The starting design was a nanobody (VHH) modelled against the stage 0 sporulation protein A homolog from Clostridia. All structures and effects on binding described here came from a structure prediction model, and none from a bench experiment.

Target sequence: MSGKKKVLVVDDQYGIRTLLTLALEKHDIKEAVNGQQAIELAKSWEPHLIIIDMKMPILNGLDTISSLKEMKLKSKILLMTAYEDDLEYDKTYIAGLISKPFDLDKLILLVDDILLKNPNT

Starting nanobody: QVQLVESGGGLVQAGGSLRLSCAASGFTYSNSMMRWYRQAPGKEREWVAAILYKTGRTYYADSVKGRFTISRDNAKNTVYLQMNSLKPEDTAVYYCNVLILHPNDGVDQYWGQGTQVTVSA

Predicted starting complex, target first:
Amino acid sequence: MSGKKKVLVVDDQYGIRTLLTLALEKHDIKEAVNGQQAIELAKSWEPHLIIIDMKMPILNGLDTISSLKEMKLKSKILLMTAYEDDLEYDKTYIAGLISKPFDLDKLILLVDDILLKNPNT
Amino acid sequence: QVQLVESGGGLVQAGGSLRLSCAASGFTYSNSMMRWYRQAPGKEREWVAAILYKTGRTYYADSVKGRFTISRDNAKNTVYLQMNSLKPEDTAVYYCNVLILHPNDGVDQYWGQGTQVTVSA
């Protein structure tokens, strides 16, 4: 399993999912519109990276991350948020955090950095 | 109005080289990335290379790494694809693309008309 990585994009906003899918197209991308779909895909597809929005209806990003942590998946987590200062999250479990609105260069380079901590073999 | 115009395609023998150009006009956004795609007859369009606007960081599909180089000239608003060691399987219509992220998180994508590259044995 060398080369492209598997990236799960979790956001209820169509525009954000479209942006991430297009910007990260060099990887294998799957989308989830809420935390429940994210958990199902994380279990069945085992992505290398899950990019997940803080604010979602039904099961928010932090609740979804808590569930993923209990499942002991090896997926790396990148959290998206507009409210960095008010976050209550396990810093040792989250591989990175990015603020909205995005800078494309920063987004893509951060994803590269997270994925390269498991170097290409 | 955003316009992308590709040029530099043609017929070349295997092992040869071509340089494609993509002249861009109608935008000045700094939060963007330029990309090359290709589509062979009867196949789906595939991503080939990308260059980030701010940093100039480049990315390549595995099938072209080491043979193709994406570059840009910001003064001319032009992106290039230098294609070396061409193979018959590189035969395709090559498309220039730009992905633009606006300050309000709106995303736009624009395509050129394509330029034909044919590599003969």

Numbering is sequential along each chain and follows no antibody scheme. The nanobody lay across two target helices and their neighbouring loops. On one side, its CDR3 residues Leu99, Leu101, Val107 and Gln109 covered the target's nonpolar Leu19, Leu22 and Ala23, while its Arg35 and framework Tyr37 engaged target Glu25. On the other, CDR2 met the target's acidic Asp103, Asp105 and Asp112 and hydrophobic Ile108 and Leu109.

Each candidate carried nanobody mutations and was compared with its parent sequence, the best design up to that point.

## Candidate 1: Thr55→Arg

Thr55→Arg in CDR2 made predicted binding weaker. The threonine had hydrogen-bonded to target Asp105 through both backbone and side chain. Arginine kept the backbone bond and reached target Leu109, but the side-chain bond disappeared, as did the backbone bond from binder Lys54 to the same aspartate. The added positive charge formed no salt bridge, so it probably offered little in return. The parent sequence was kept.

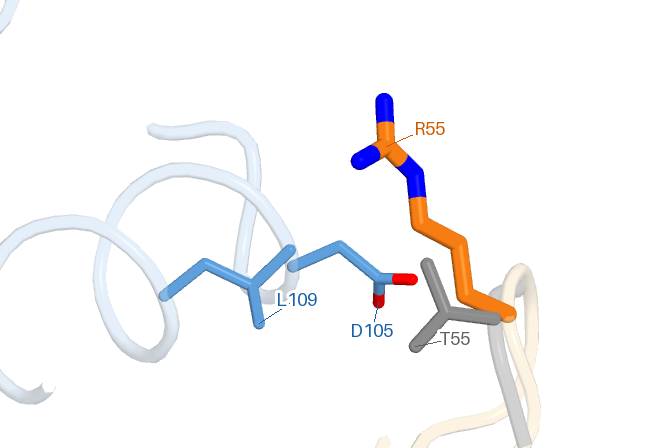
Thr55→Arg, with the old side chain in gray, the new one in orange, and target Asp105 and Leu109 in blue. Each close-up shows one of several predicted models, with close polar atoms joined by dashes; the text goes by what most predictions agree on, which may be fewer bonds.

## Candidate 2: Tyr53→Asn and Gly56→Pro

Together, Tyr53→Asn and Gly56→Pro were superior by the score. Tyr53 had only grazed target Asp105, whereas Asn53 made a backbone hydrogen bond to it. Position 56 had no lasting contact either way, though proline may have stiffened CDR2. Binder Leu52 and Leu99 gained packing against target Leu109 and Leu19 respectively, while binder Lys54 and Thr55 lost some against the aspartates. Neither mutation could be credited alone, and both were carried forward.

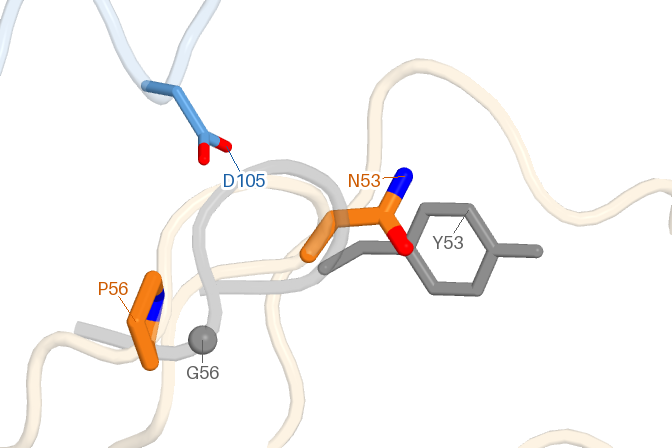
Tyr53→Asn and Gly56→Pro, shown with target Asp105.

## Candidate 3: Met33→Gln

With Met33→Gln in CDR1, predicted binding was stronger. Methionine had rested against target Ile108, and glutamine instead hydrogen-bonded to the backbone of target Ala23. Glutamine has a similar reach but ends in an amide, which plausibly suited exposed backbone near the end of a helix. The gain came despite binder Thr55 losing a hydrogen bond to target Asp105 and binder Leu101 leaving target Leu104. Gln33 joined the parent sequence.

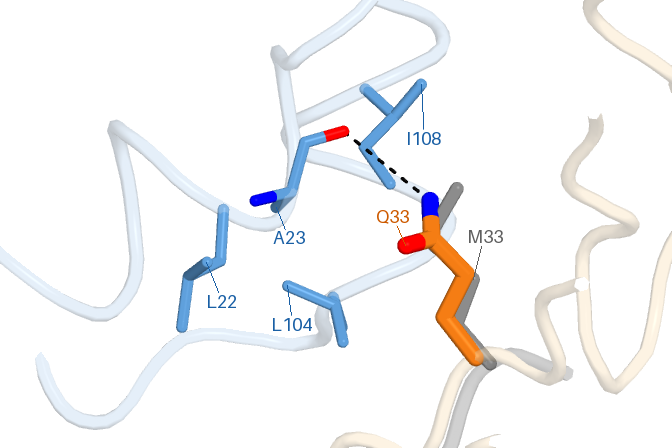
Met33→Gln among target Leu22, Ala23, Leu104 and Ile108.

## Candidate 4: Asn53→Ser and Asp105→Glu

Asn53→Ser, paired with Asp105→Glu in the nanobody's CDR3, left predicted binding about the same. Serine kept the backbone bond to target Asp105 and added another hydrogen bond to it. Binder Glu105 merely brushed target Gln13, Ile16, Lys100 and Pro101, remaining as loosely engaged as the aspartate before it. An extra hydrogen bond thus did not guarantee a gain, and neither mutation was adopted.

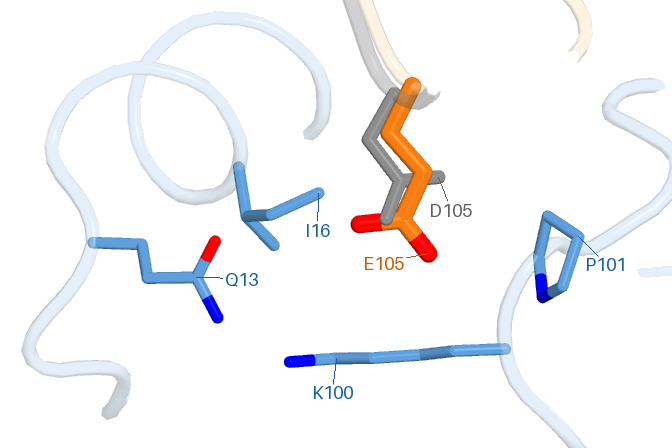
The binder's Asp105→Glu with target Gln13, Ile16, Lys100 and Pro101.

## Candidate 5: Leu101→Gly, Asp105→Glu and Gly106→Glu

The CDR3 combination of Leu101→Gly, Asp105→Glu and Gly106→Glu gave stronger predicted binding. Glycine gave up the leucine's packing against target Leu19 and Phe102, but binder Glu105 now lay against target Ile16 and formed a salt bridge with target Lys100. Binder Glu106 found no stable partner. Elsewhere, binder Arg35 and Val107 picked up packing with target Leu22 and Thr18 respectively, and binder Lys54 lost its packing against target Asp105.

The same Glu105 had made no salt bridge in candidate 4, so its new neighbours may have reshaped the loop and brought it within reach. The individual contributions were not separated, and all three mutations entered the parent sequence.

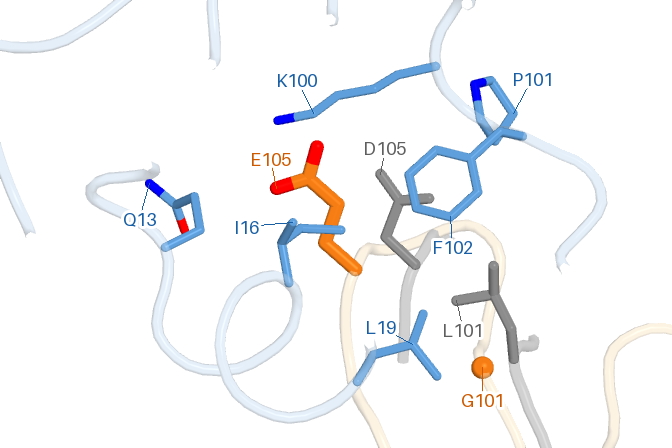
The binder's Asp105→Glu and Leu101→Gly with target Ile16, Leu19, Lys100 and Phe102.

## Candidate 6: Arg35→Lys and Leu52→Val

Arg35→Lys with Leu52→Val was far inferior by the score. Lysine preserved the salt bridge to target Glu25 and the bond to the backbone of target Leu22, but no longer packed against that leucine. The shorter valine still touched target Asp105 but lost Ile108 and Leu109. Binder Gln33 also lost its bond to target Ala23. Although both swaps were chemically conservative, side-chain reach and shape seemed to matter, and the pair was dropped.

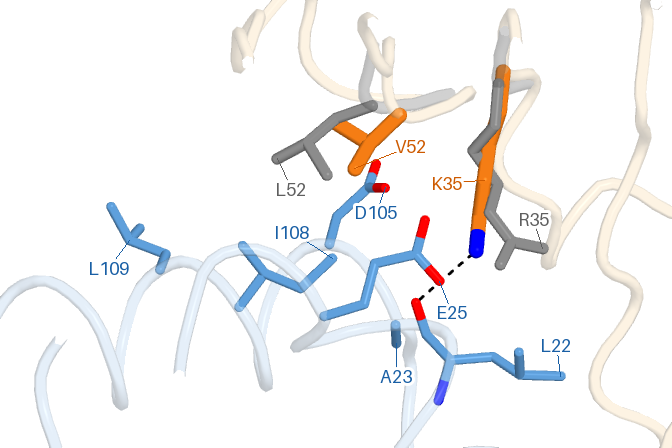
Arg35→Lys and Leu52→Val with target Leu22, Glu25, Asp105, Ile108 and Leu109.

## Candidate 7: Ser32→Arg

Predicted binding became weaker with Ser32→Arg in CDR1. Both serine and arginine only skimmed target Leu104 and Asp105, so the local contacts did not explain the result. The salt bridge from binder Glu105 to target Lys100 vanished, which may reflect an indirect effect on CDR3. Ser32 stayed.

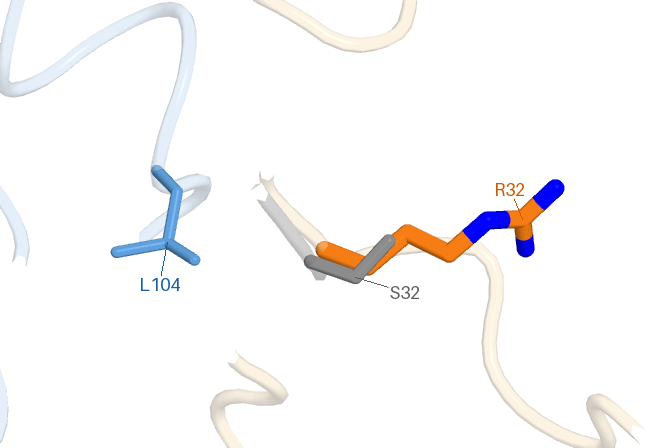
Ser32→Arg beside target Leu104.

## Candidate 8: Asn53→Tyr and Arg57→Asn

The candidate carrying Asn53→Tyr and Arg57→Asn was inferior by the score. Restoring tyrosine removed that position's backbone bond to target Asp105. Asn57 still touched target Leu109, but a short, neutral side chain could not replace arginine's salt bridge with target Asp112. Binder Thr55 also slipped off target Leu109. Either mutation could have been responsible, and neither was kept.

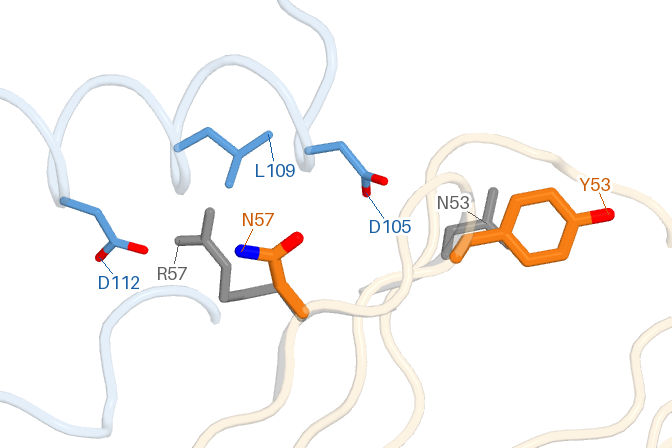
Arg57→Asn and Asn53→Tyr with target Asp105, Leu109 and Asp112.

## Candidate 9: Leu99→Asp and Gly101→Pro

Leu99→Asp and Gly101→Pro made predicted binding far weaker. The model could not place this nanobody reliably, so there were no new contacts to interpret. In the parent sequence, Leu99 covered target Leu19, Leu22 and Ala23. Burying a carboxylate on that nonpolar patch would probably be costly, and proline might have forbidden a loop shape that glycine allowed. Both were discarded.

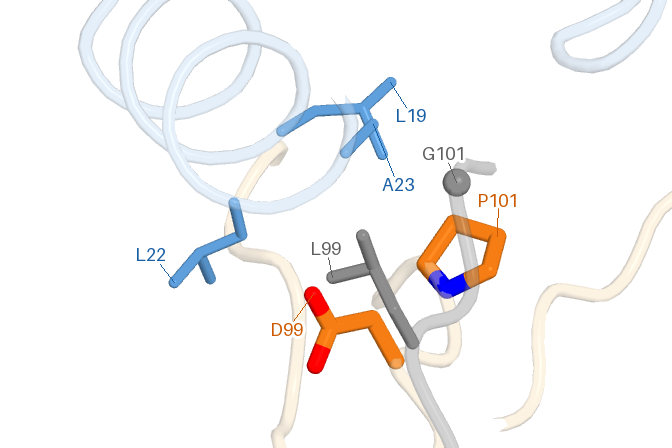
Leu99→Asp and Gly101→Pro overlaid on the parent's pose, with target Leu19, Leu22 and Ala23.

## Candidate 10: Tyr59→Ala

On its own, Tyr59→Ala in CDR2 was far inferior by the score. The tyrosine had lain against target Lys26, Ile108 and Asp112 and hydrogen-bonded to that aspartate, whereas alanine reached only the lysine. Binder Arg35, Thr55 and Val107 lost some packing too. This single mutation gave direct evidence for the value of Tyr59, whose ring and hydroxyl probably tied the two sides of the site together. The tyrosine was retained.

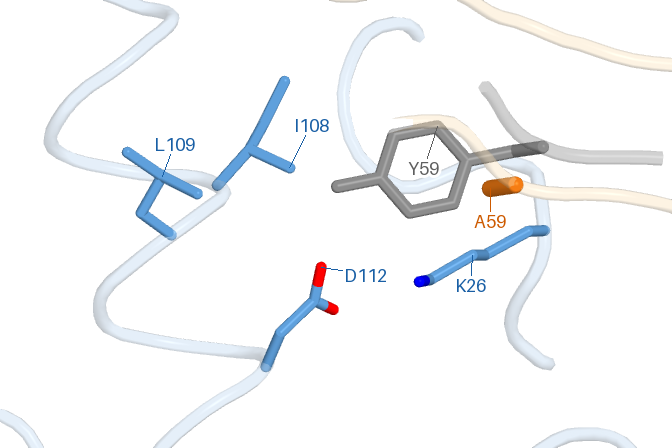
Tyr59→Ala with target Lys26, Ile108, Leu109 and Asp112.

## Candidate 11: Arg35→Tyr, Leu52→Ile and Pro103→Ile

Combining Arg35→Tyr, Leu52→Ile and Pro103→Ile led to much weaker predicted binding, with no dependable placement on the target. Tyrosine lacks the charge that had paired Arg35 with target Glu25. Isoleucine branches closer to the backbone than leucine and may have fitted target Ile108 and Leu109 less well. Binder Pro103 had hardly contacted target Pro101, but could have shaped CDR3. The cause remained unresolved, and the parent sequence stood.

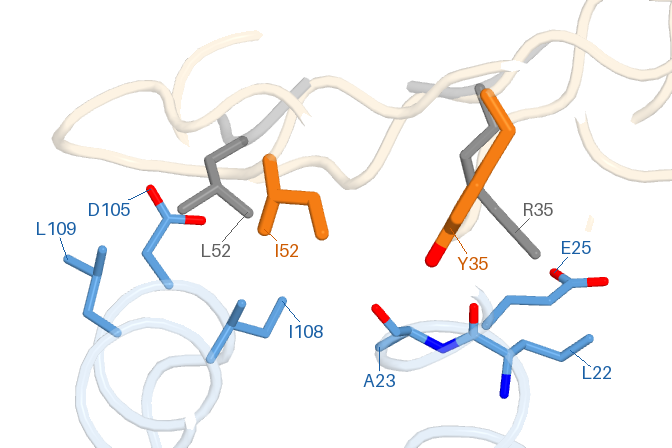
Arg35→Tyr and Leu52→Ile superimposed on the parent's pose, with target Leu22, Glu25, Asp105, Ile108 and Leu109.

## Candidate 12: Asn53→Tyr, Arg57→Asn and Glu105→Asp

Asn53→Tyr, Arg57→Asn and Glu105→Asp together weakened predicted binding. The salt bridges to target Asp112 and Lys100 were both lost, although the binder's shorter Asp105 touched target Ile16 and Pro101 and bonded to the backbone of target Phe102. Unlike in candidate 8, Tyr53 kept the backbone bond to target Asp105. The missing Arg57 salt bridge was therefore a more consistent explanation for the two results, though it was never tested alone. None of these mutations went forward.

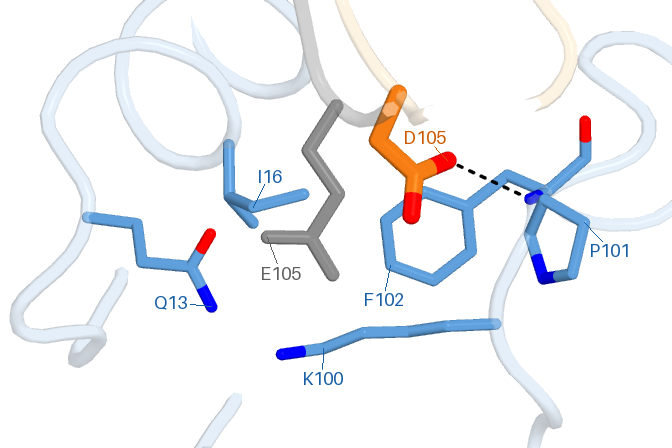
The binder's Glu105→Asp with target Gln13, Ile16, Lys100, Pro101 and Phe102.

## Candidate 13: Leu99→Arg and Val107→Ile

By the score, Leu99→Arg with Val107→Ile was greatly inferior, and the modelled arrangement was too uncertain to read. As in candidate 9, a charged residue replaced the leucine facing the target's nonpolar patch, suggesting that neither charge suited it. Binder Val107 had also fitted against target Gly15, Thr18 and Leu19, where isoleucine's extra bulk might have interfered. The pair was set aside.

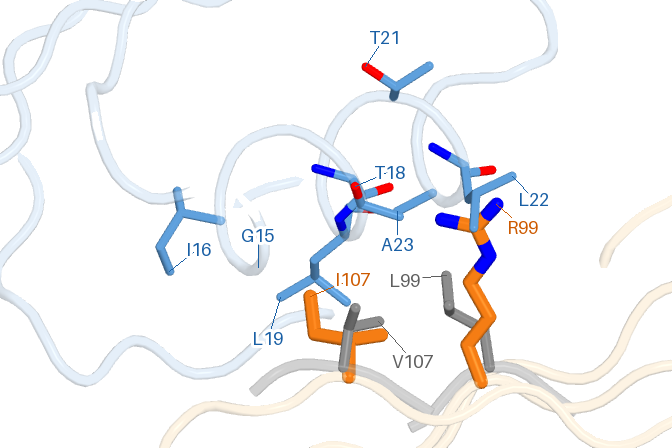
Leu99→Arg and Val107→Ile placed on the parent's pose, with target Gly15, Thr18, Leu19, Leu22 and Ala23.

## Candidate 14: Tyr59→Ala, Leu99→Phe and Gly101→Leu

With Tyr59→Ala, Leu99→Phe and Gly101→Leu, predicted binding was far weaker, and no trustworthy complex emerged. Phenylalanine and the restored leucine might have crowded the area around target Leu19. However, Tyr59→Ala had already caused a large loss alone, so this result said little about whether position 99 could accept an aromatic ring. The parent sequence was unchanged.

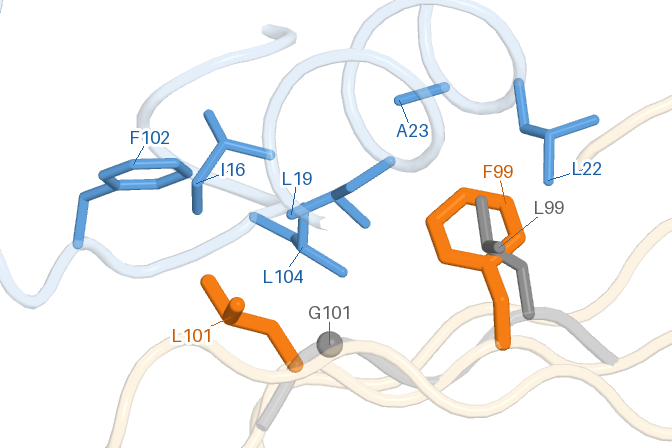
Leu99→Phe and Gly101→Leu with target Ile16, Leu19, Leu22, Ala23, Phe102 and Leu104.

## Candidate 15: Asn53→Asp, Arg57→Gly and Gln109→Asn

Asn53→Asp, Arg57→Gly and Gln109→Asn produced a candidate far inferior by the score, which the model could not seat with confidence. Judging from the parent's contacts, Asp53 would put a negative charge near target Asp105, while Gly57 would remove the salt bridge to target Asp112 and the packing against target Leu109. Binder Asn109 might also fall short of target Leu22. These explanations could not be separated, and the mutations were not kept.

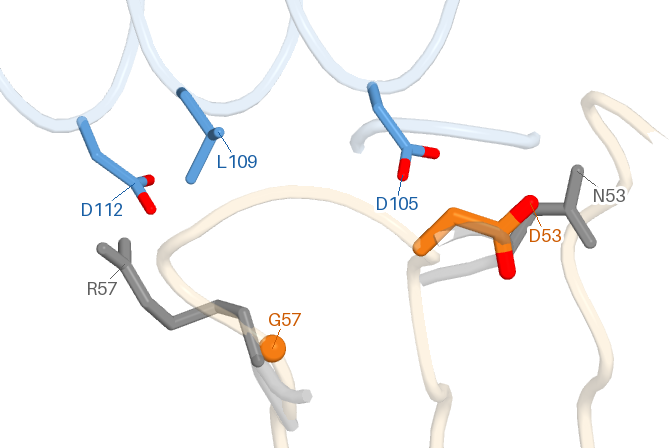
Arg57→Gly and Asn53→Asp mapped onto the parent's pose, with target Asp105, Leu109 and Asp112.

## The resulting design and what the target favored

Candidate 5 was the best overall, with a confidently modelled interface and far stronger predicted binding than the starting nanobody. It carried Met33→Gln, Tyr53→Asn, Gly56→Pro, Leu101→Gly, Asp105→Glu and Gly106→Glu.

Final nanobody: QVQLVESGGGLVQAGGSLRLSCAASGFTYSNSQMRWYRQAPGKEREWVAAILNKTPRTYYADSVKGRFTISRDNAKNTVYLQMNSLKPEDTAVYYCNVLIGHPNEEVDQYWGQGTQVTVSA

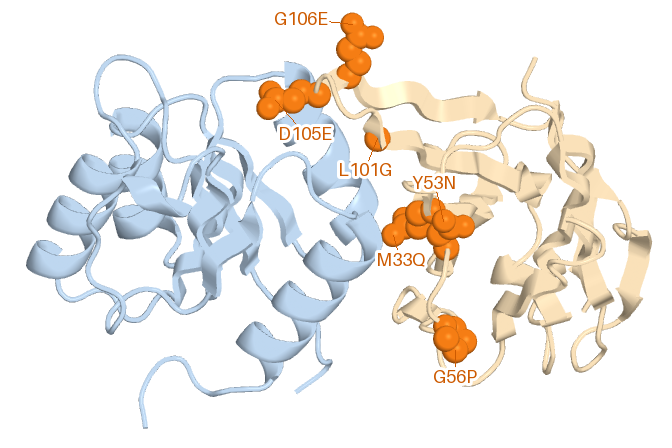
The whole final complex, with the target in pale blue, the binder in pale orange and the side chains that differ from the start as orange spheres.

Over the target's Leu19, Leu22 and Ala23 patch, the predictions favored nonpolar cover from binder Leu99 and Val107. At its rim they favored polar partners, with binder Gln33 bonding to target backbone and binder Arg35 and Tyr37 meeting target Glu25. The preferred CDR3 combined Gly101, Glu105 and Glu106, with Glu105 reaching target Lys100.

Along the acidic side, they favored binder Lys54 and Arg57 opposite target Asp103 and Asp112, and backbone hydrogen bonds from binder positions 53 to 55 to target Asp105. Binder Leu52 covered the adjacent hydrophobic residues, and the aromatic Tyr59 was the most clearly supported anchor.

Single mutations argued against trimming binder Tyr59 to alanine or placing arginine at positions 32 or 55. With less certainty, combined mutations argued against a charge at binder position 99, replacing Arg35 or Leu52 even with close relatives, and removing the positive charge of Arg57.